The target is a nonstructural protein from an unclassified Microvirus, possibly a single domain of it.

Target sequence: MTKYLYAIHDKLAGIYSAPFALNPKTAQRTFDFMAKERNEQDCKDQRIVYLGMYDDETGTIVMTDTITEVYDLEKEWGRKHEN

Starting nanobody, numbered sequentially along the chain: QVQLVESGGGLVQAGGSLRLSCAASGSISKFEFMGWYRQAPGKQRELVAVIDSDDFTLYADSVEGRSTISSDNAKNTVYLQLSSLKPEDTAVYYCNAIVSDRTNKRKYDKYWGQGTQVTVSS

Modelled complex:
């Protein structure tokens, strides 16, 4: 099965988290949970980026040519905590 | 040994739409991913959209809701429908493919097209 590799990028610190692999069909649910359950300050400077694919049958990683933002934690935190 | 040829670019007014096509030819064993990148003048190349072999799609946040990637596996072609175009979408759009080697499943080859220009006027 092909999984997608992601990381959290802290734009203030300039640091990427350790990568994590998710099933792409359910990844949005995981991202939404992160935005809902984290505090505002943690989300303020953070985004989730796509890094590449992971083939969990062969152990092969194929990195994308560019790091791509796929979820803005700051924006989505605001949306999920609207009055 | 795969060739990717983009088409469908051109000049369009802001708010308009374009459909880009990328046809693949040559010795194709299996596509894992096909997708689109773009590069505006003076900017780094960025991913726009990708479609995998299970038809799952991933879009860059900057184009979410304004683009649709699709494939026609019978023609080895991938499409990018762009809508609500803005001057900021002006760029050369490149097709990309990742193909597995059927003999060595740990080998993957990346292929690029020559690019097609999209220009959005205000």
């Amino acid at each position: 099965m092909t999984k997608y590799l992601y990381a959290i990028h802290d734009k203030l610190a300039g640091i990427y988290s350790a990568p994590f692999a998710l099933n792409p069909k359910t990844a949005q649910r995981t991202f939404d949970f992160m935005a809902k359950e984290r505090n505002e300050q943690d989300c303020k400077d953070q985004r989730i980026v796509y890094l590449g694919m992971y083939d969990d049958e062969t152990g092969t990683i194929v990195m994308t040519d560019t790091i791509t933002e796929v979820y803005d934690l700051e924006k989505e935190w605001g949306r999920k905590h609207e009055n | 040994q795969v060739q990717l040829v983009e088409s469908g670019g051109g000049l369009v007014q802001a708010g308009g739409s374009l459909r880009l096509s990328c046809a693949a030819s040559g010795s194709i064993s299996k596509f894992e991913f096909m997708g689109w990148y773009r590069q505006a003048p003076g900017k780094q190349r960025e991913l726009v959209a990708v479609i995998d072999s299970d038809d799952f799609t991933l879009y860059a946040d900057s184009v979410e809701g304004r683009s649709t990637i699709s494939s026609d596996n019978a023609k080895n072609t991938v499409y990018l429908q762009l809508s609500s175009l803005k001057p900021e979408d002006t760029a050369v759009y490149y097709c990309n493919a990742i193909v597995s080697d059927r003999t060595n499943k740990r080998k993957y080859d990346k292929y690029w097209g020559q690019g097609t220009q999209v220009t959005v006027s205000s």

All structures and binding effects described here were predicted by evaluating computer-modelled interfaces, and none was measured.

We began with L58F/Y59L in the nanobody's CDR2, and predicted affinity was lower. Binder L58 had packed against the target's Y4, Y50 and V70, while binder Y59 only grazed V70. The mutant could not be docked reliably, so we had no new contacts to inspect. The more engaged position, 58, was the likelier suspect, but we kept the starting design without separating the two.

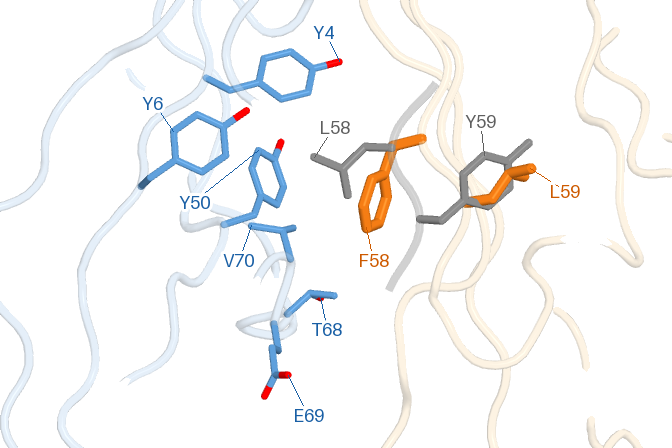
L58F/Y59L near target Y4, Y50 and V70, with old side chains in gray, new ones in orange and target residues in blue. The close-ups each come from a single predicted structure, whose polar contacts are dashed; the discussion ignores those that don't recur across predictions.

Next came F56T in CDR2 with Y108K in CDR3, and this mutant ranked better. Binder F56 had rested on the target's loop residues P24 and K25. Threonine kept P24, packed on target Y4 and made a backbone hydrogen bond to it. At binder 108, lysine gave up tyrosine's contact with target M53 but still lay along T60 and V62, and the hydrogen bond to target D55 became a salt bridge. Lysine plausibly suited a greasy patch bordered by an acid, although either substitution could have supplied the gain. F56T/Y108K became the current lead.

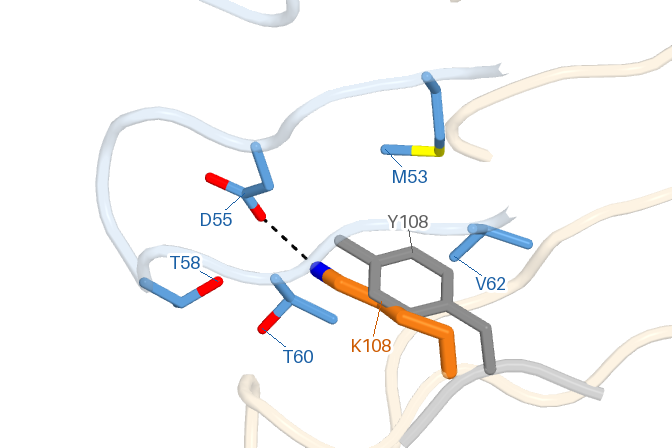
Y108K beside target M53, D55, T60 and V62.

On that background, T56Y/T57P left predicted binding essentially unchanged. Binder Y56 kept the backbone hydrogen bond to target Y4 and traded packing on that ring for packing and a hydrogen bond with target K25. Binder 57, previously without a steady partner, just brushed Y4 as proline. Nearby, binder V50 and D52 settled against Y4, with D52 now hydrogen bonding through backbone. The exchanges seemed to cancel, and we stayed with the current lead.

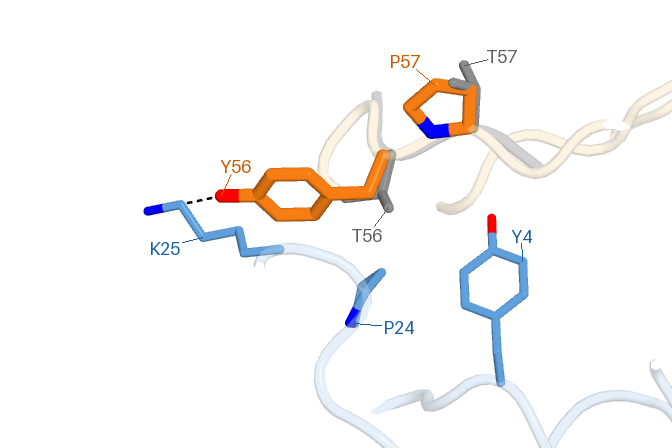
T56Y/T57P with target Y4, P24 and K25.

With L58R/I98Y, predicted affinity was far lower. Binder L58 had been nestled among target Y4, Y6, Y50 and V70, and I98 in CDR3 had covered target M53 and V62. No trustworthy pose emerged. Putting a charge into one hydrophobic patch and a bulky ring into the other could each have been costly.

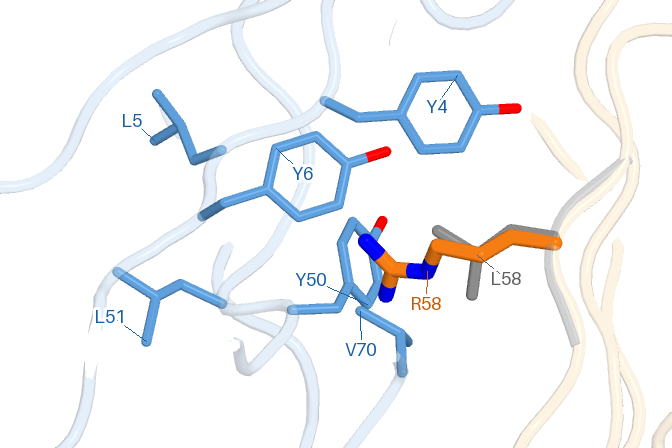
L58R, laid onto the earlier design's pose, among target Y4, Y6, Y50 and V70.

D52M/K108R came out far behind in the prediction. In the current lead, binder D52 in CDR2 hydrogen bonded to target Y4, and binder K108 paired with target D55. Methionine could not replace aspartate's polar group, and arginine changed the shape of the positive charge. Without a dependable model of the complex, we could not tell which mattered.

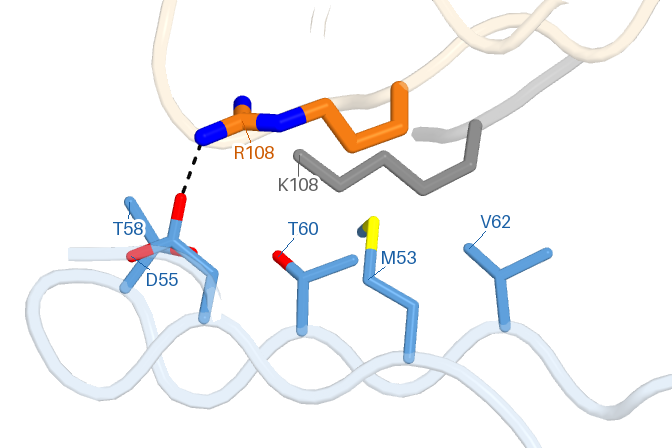
K108R near target D55, T60 and V62.

The mutant T56K/Y59F ranked about level with the current lead. Lysine at binder 56 preserved the backbone hydrogen bond to target Y4 and the packing on Y4 and P24, and extended to target K25. Phenylalanine at binder 59 skimmed target V70 just as tyrosine had. A backbone bond can survive many side chains, which may explain the tolerance at 56. Neither substitution was kept.

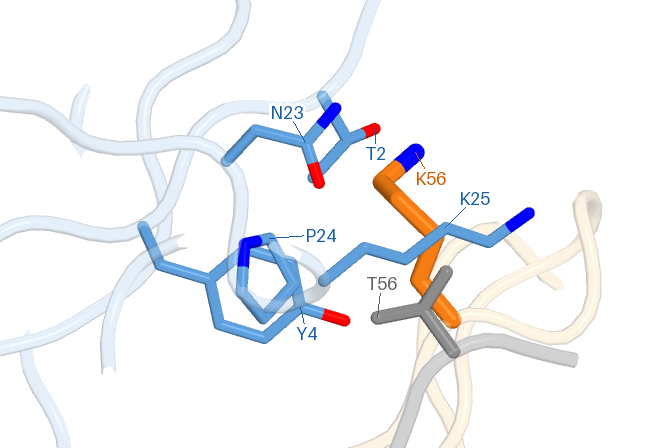
T56K alongside target Y4, P24 and K25.

F33Y/I98F was predicted to destabilize the complex severely. Binder F33 in CDR1 had packed on target T2, Y4 and M53; as tyrosine it left T2 and Y4 and lay on M53 and V62. Phenylalanine at binder 98 held V62 but lost M53. Binder T56 and K108 also shed packing, suggesting that the larger side chains crowded each other over the target's strands and disturbed their neighbors.

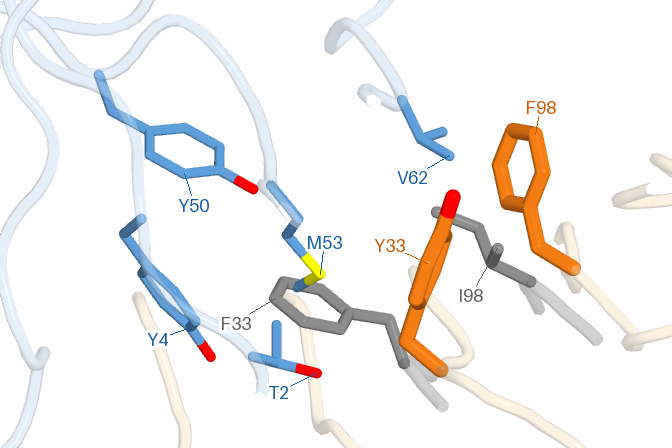
F33Y/I98F facing target T2, Y4, M53 and V62.

For E32F/K110F, predicted binding was about the same. Replacing binder E32 in CDR1 removed a negative charge near target D55, and the new ring packed on M53 and D55. In CDR3, binder K110 gave up a salt bridge to target D65 and a hydrogen bond to the M63 backbone, in exchange for phenylalanine packing on V62. Framework R45 of the binder took over the pairing with D65, perhaps cushioning that loss. The current lead stood.

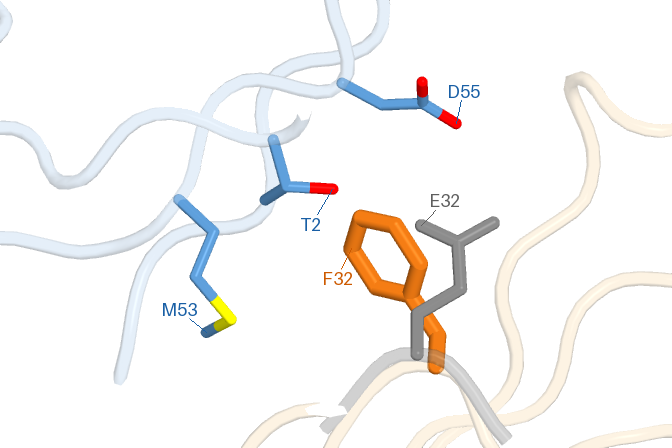
E32F next to target T2, M53 and D55.

Predicted binding was reduced by T57M/I98L. Binder 57 had no steady partner before or after, and leucine at binder 98 touched the same target residues as isoleucine, M53 and V62. Elsewhere, binder T56 lost its packing on target Y4. These contacts did little to explain the drop.

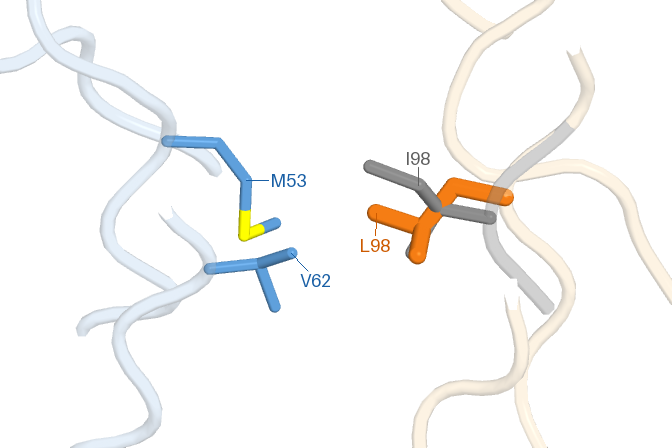
I98L against target M53 and V62.

V50I/R106L ranked worse. Isoleucine at binder 50 in CDR2 reached target Y4 and Y50, where valine had made no steady contact, but binder T56 stopped packing on Y4. In CDR3, binder R106 had both packed on target T58 and hydrogen bonded to its backbone; leucine retained only the packing. The extra hydrophobic contact apparently did not cover those losses.

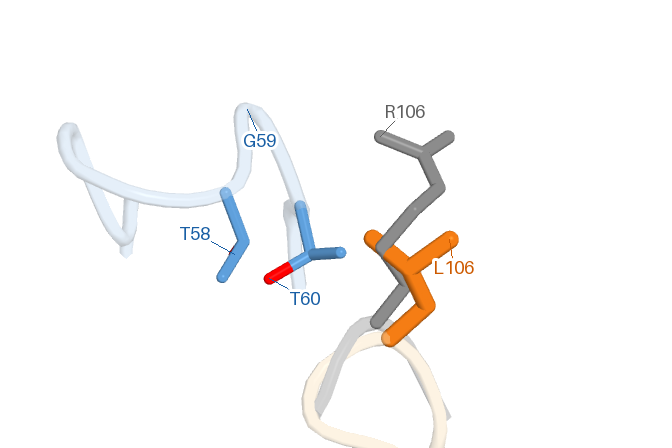
R106L beside target T58, G59 and T60.

F33I/L58R came out behind in the prediction. Isoleucine at binder 33 kept target Y4 but let go of T2 and M53. Arginine at binder 58 still touched target Y4 and V70, but abandoned Y6 and Y50 to pack on F31 and hydrogen bond with Q28. Framework Y37 of the binder also lost its hold on target D65. A plausible reading was that arginine sought a polar partner and left the aromatic patch poorly filled, though position 33 may have shared the blame.

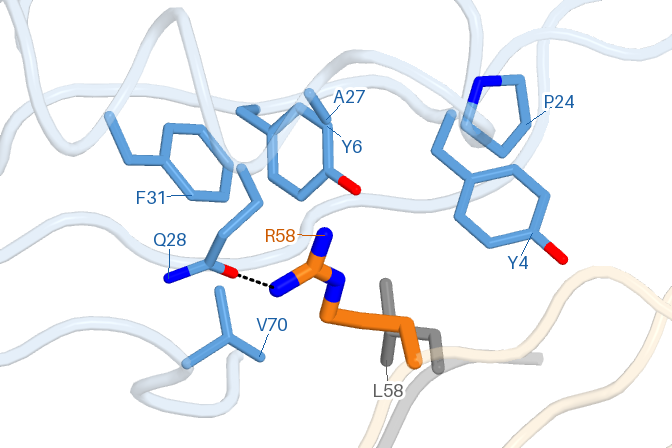
L58R among target Y4, Y6, Q28, F31 and V70.

With T56I/K108R, predicted affinity was lower than for the current lead. Isoleucine at binder 56 lay on target P24 and K25, without threonine's packing or backbone bond to Y4. Arginine at binder 108 kept the salt bridge to target D55 and the contact with V62, but lost lysine's packing on D55 and T60. Binder I98 also came away from target M53. Preserving the charge had not preserved the fit.

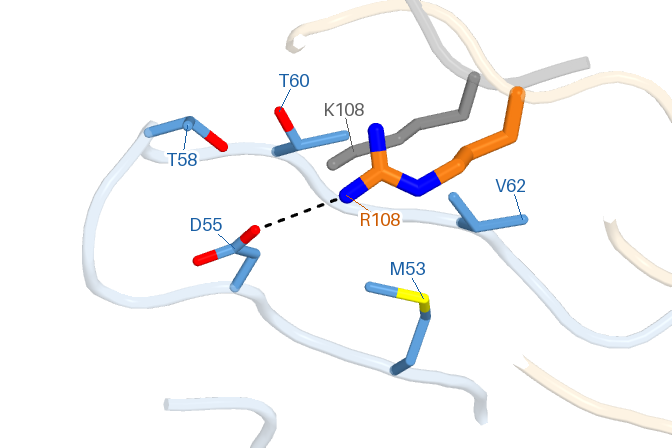
K108R with target M53, D55, T60 and V62.

T56I/I98V made no real difference to predicted binding and was set aside. This time binder I56 packed on target Y4 and P24, though again without the backbone bond. The smaller valine at binder 98 kept target V62 and released M53, and binder F33 lost target T2. Since isoleucine at 56 was tolerated here, arginine at 108 looked the more probable liability in the previous mutant.

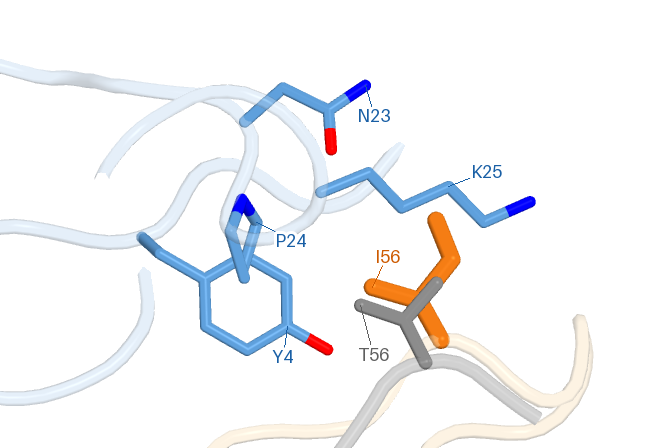
T56I near target Y4, P24 and K25.

R106N/K110H ranked much worse. These CDR3 positions had tied the binder to target loops, R106 through the T58 backbone and K110 through the M63 backbone and D65. The mutant's placement was too uncertain to read. Both replacements were shorter and largely uncharged, so they may have failed to reach those partners. K110 had already been replaced without net cost in E32F/K110F, so losing its salt bridge was probably not the whole story.

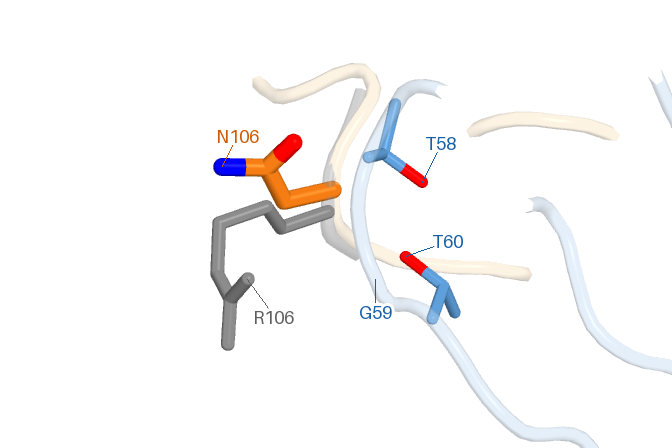
R106N by target T58, G59 and T60.

K105L/K108R, both in CDR3, was predicted to destabilize the complex. Binder 105 stayed peripheral, with leucine glancing off target T58 and T60. Binder R108 formed the salt bridge to target D55 and packed on T60 and V62, but no longer packed on D55 itself. Binder I98 again lost target M53, and T56 and R106 lost packing too. Every mutant with arginine at 108 had fallen behind, suggesting that the slimmer lysine fitted better.

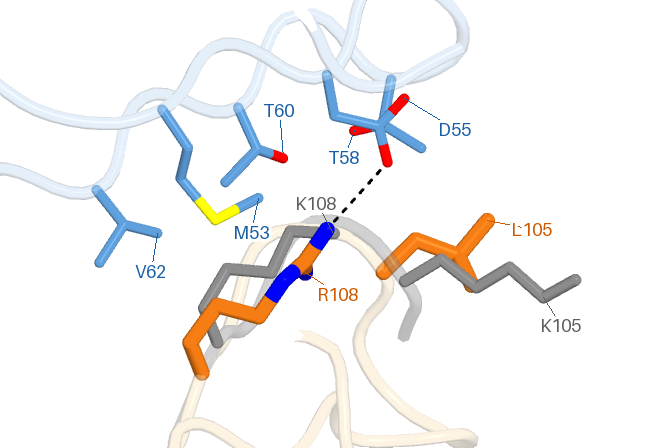
K105L/K108R near target D55, T58, T60 and V62.

For F33L/D52T, predicted binding was improved. Leucine at binder 33 retained target Y4 and M53 while giving up T2. Threonine at binder 52 replaced aspartate's hydrogen bond to Y4 with packing on both T2 and Y4, and binder V50 now packed on Y4 as well. The two substitutions seemed complementary: one vacated T2, and the other covered it while removing a charge from beside an aromatic ring. We carried both forward as the current lead.

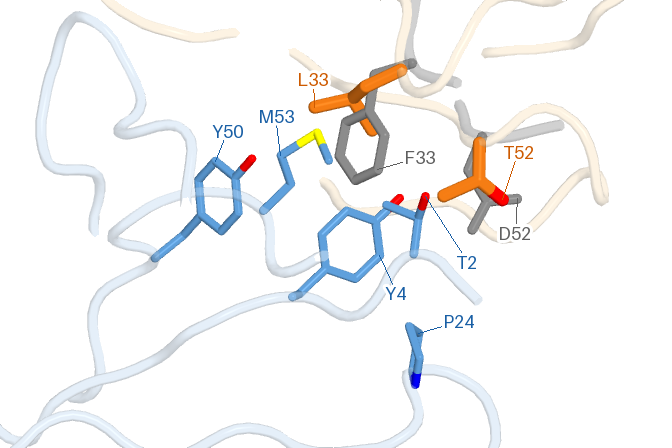
F33L/D52T facing target T2, Y4 and M53.

We then returned to T56Y/T57P, and on this background it came out ahead in the prediction. Binder T56 had packed on target P24; tyrosine spread across M1, P24 and K25 and kept the backbone hydrogen bond to Y4. Binder 57 touched Y4 only lightly, as either threonine or proline. Binder V50 and T52 both gained backbone hydrogen bonds to Y4, although binder Y37 lost one to target D65. Proline may have helped shape CDR2 around that ring. The same pair had been neutral before F33L/D52T, so its predicted benefit depended on its neighbors. This mutant became the current lead.

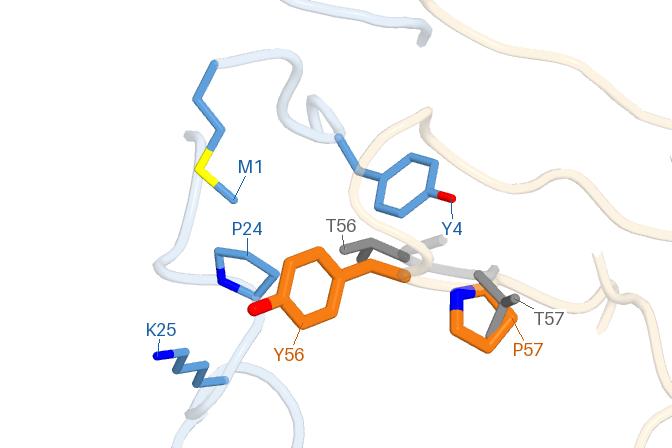
T56Y/T57P with target M1, Y4, P24 and K25.

With L58V/K108N, predicted affinity was much lower. Valine at binder 58 still touched target Y4 and Y50 but fell short of Y6 and V70. Asparagine at binder 108 lost the salt bridge to target D55 and only skirted I61 and V62. Binder L33 also slipped off target Y4, and Y37 lost its hydrogen bond to target T64. Shortening both side chains seemed to loosen the interface broadly, and we discarded the pair.

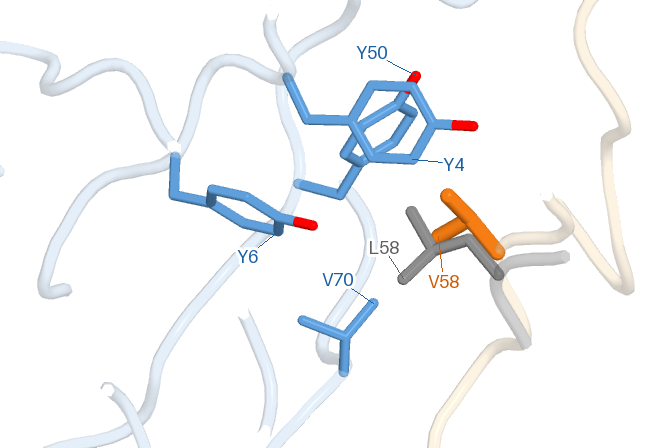
L58V among target Y4, Y6, Y50 and V70.

The best design overall therefore carried F33L/D52T/F56Y/T57P/Y108K relative to the start. It ranked far better than the starting nanobody, and its interface was modelled with confidence.

Final sequence: QVQLVESGGGLVQAGGSLRLSCAASGSISKFELMGWYRQAPGKQRELVAVITSDDYPLYADSVEGRSTISSDNAKNTVYLQLSSLKPEDTAVYYCNAIVSDRTNKRKKDKYWGQGTQVTVSS

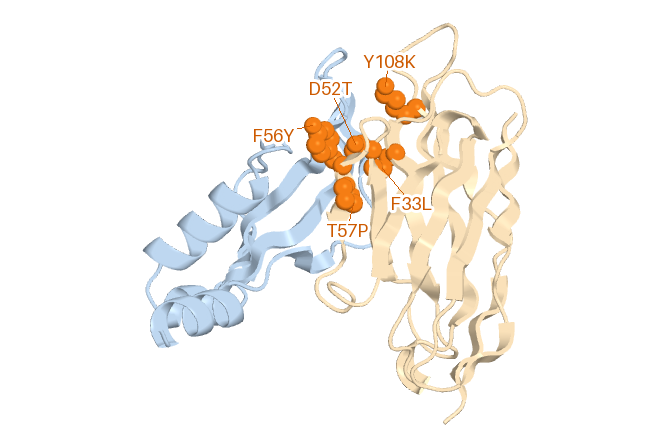
The whole final complex, with the target in pale blue, the binder in pale orange and side chains that differ from the start as orange spheres.

So what did this target want from a binder? The predictions favored close, mostly nonpolar packing around target Y4, supplied by binder L33, V50, T52 and L58, with backbone hydrogen bonds from CDR2. Leucine at 58 spanned target Y4, Y6, Y50 and V70, and every mutant that made it aromatic, charged or shorter ranked worse. Binder 56 was more permissive, with tyrosine over the target's P24 loop favored alongside P57 once L33 and T52 were in place.

Over target M53 and V62, the predictions favored a modest beta-branched side chain at binder 98, with isoleucine retained and valine tolerated. Binder 108 did best as lysine, lying along target T60 and V62 and pairing with D55. R106 was worth keeping by the target's T58 loop, while K110 at target D65 appeared more negotiable. The unchanged binder residues Y37, L47, D61 and W112 held the target's stretch from T64 to V70.

The choices to avoid were aromatic rings at binder 98, arginine at 58 or 108, and shortened side chains at 58, 106 or 108. Because substitutions were always made in pairs, these preferences remained inferences from the predictions.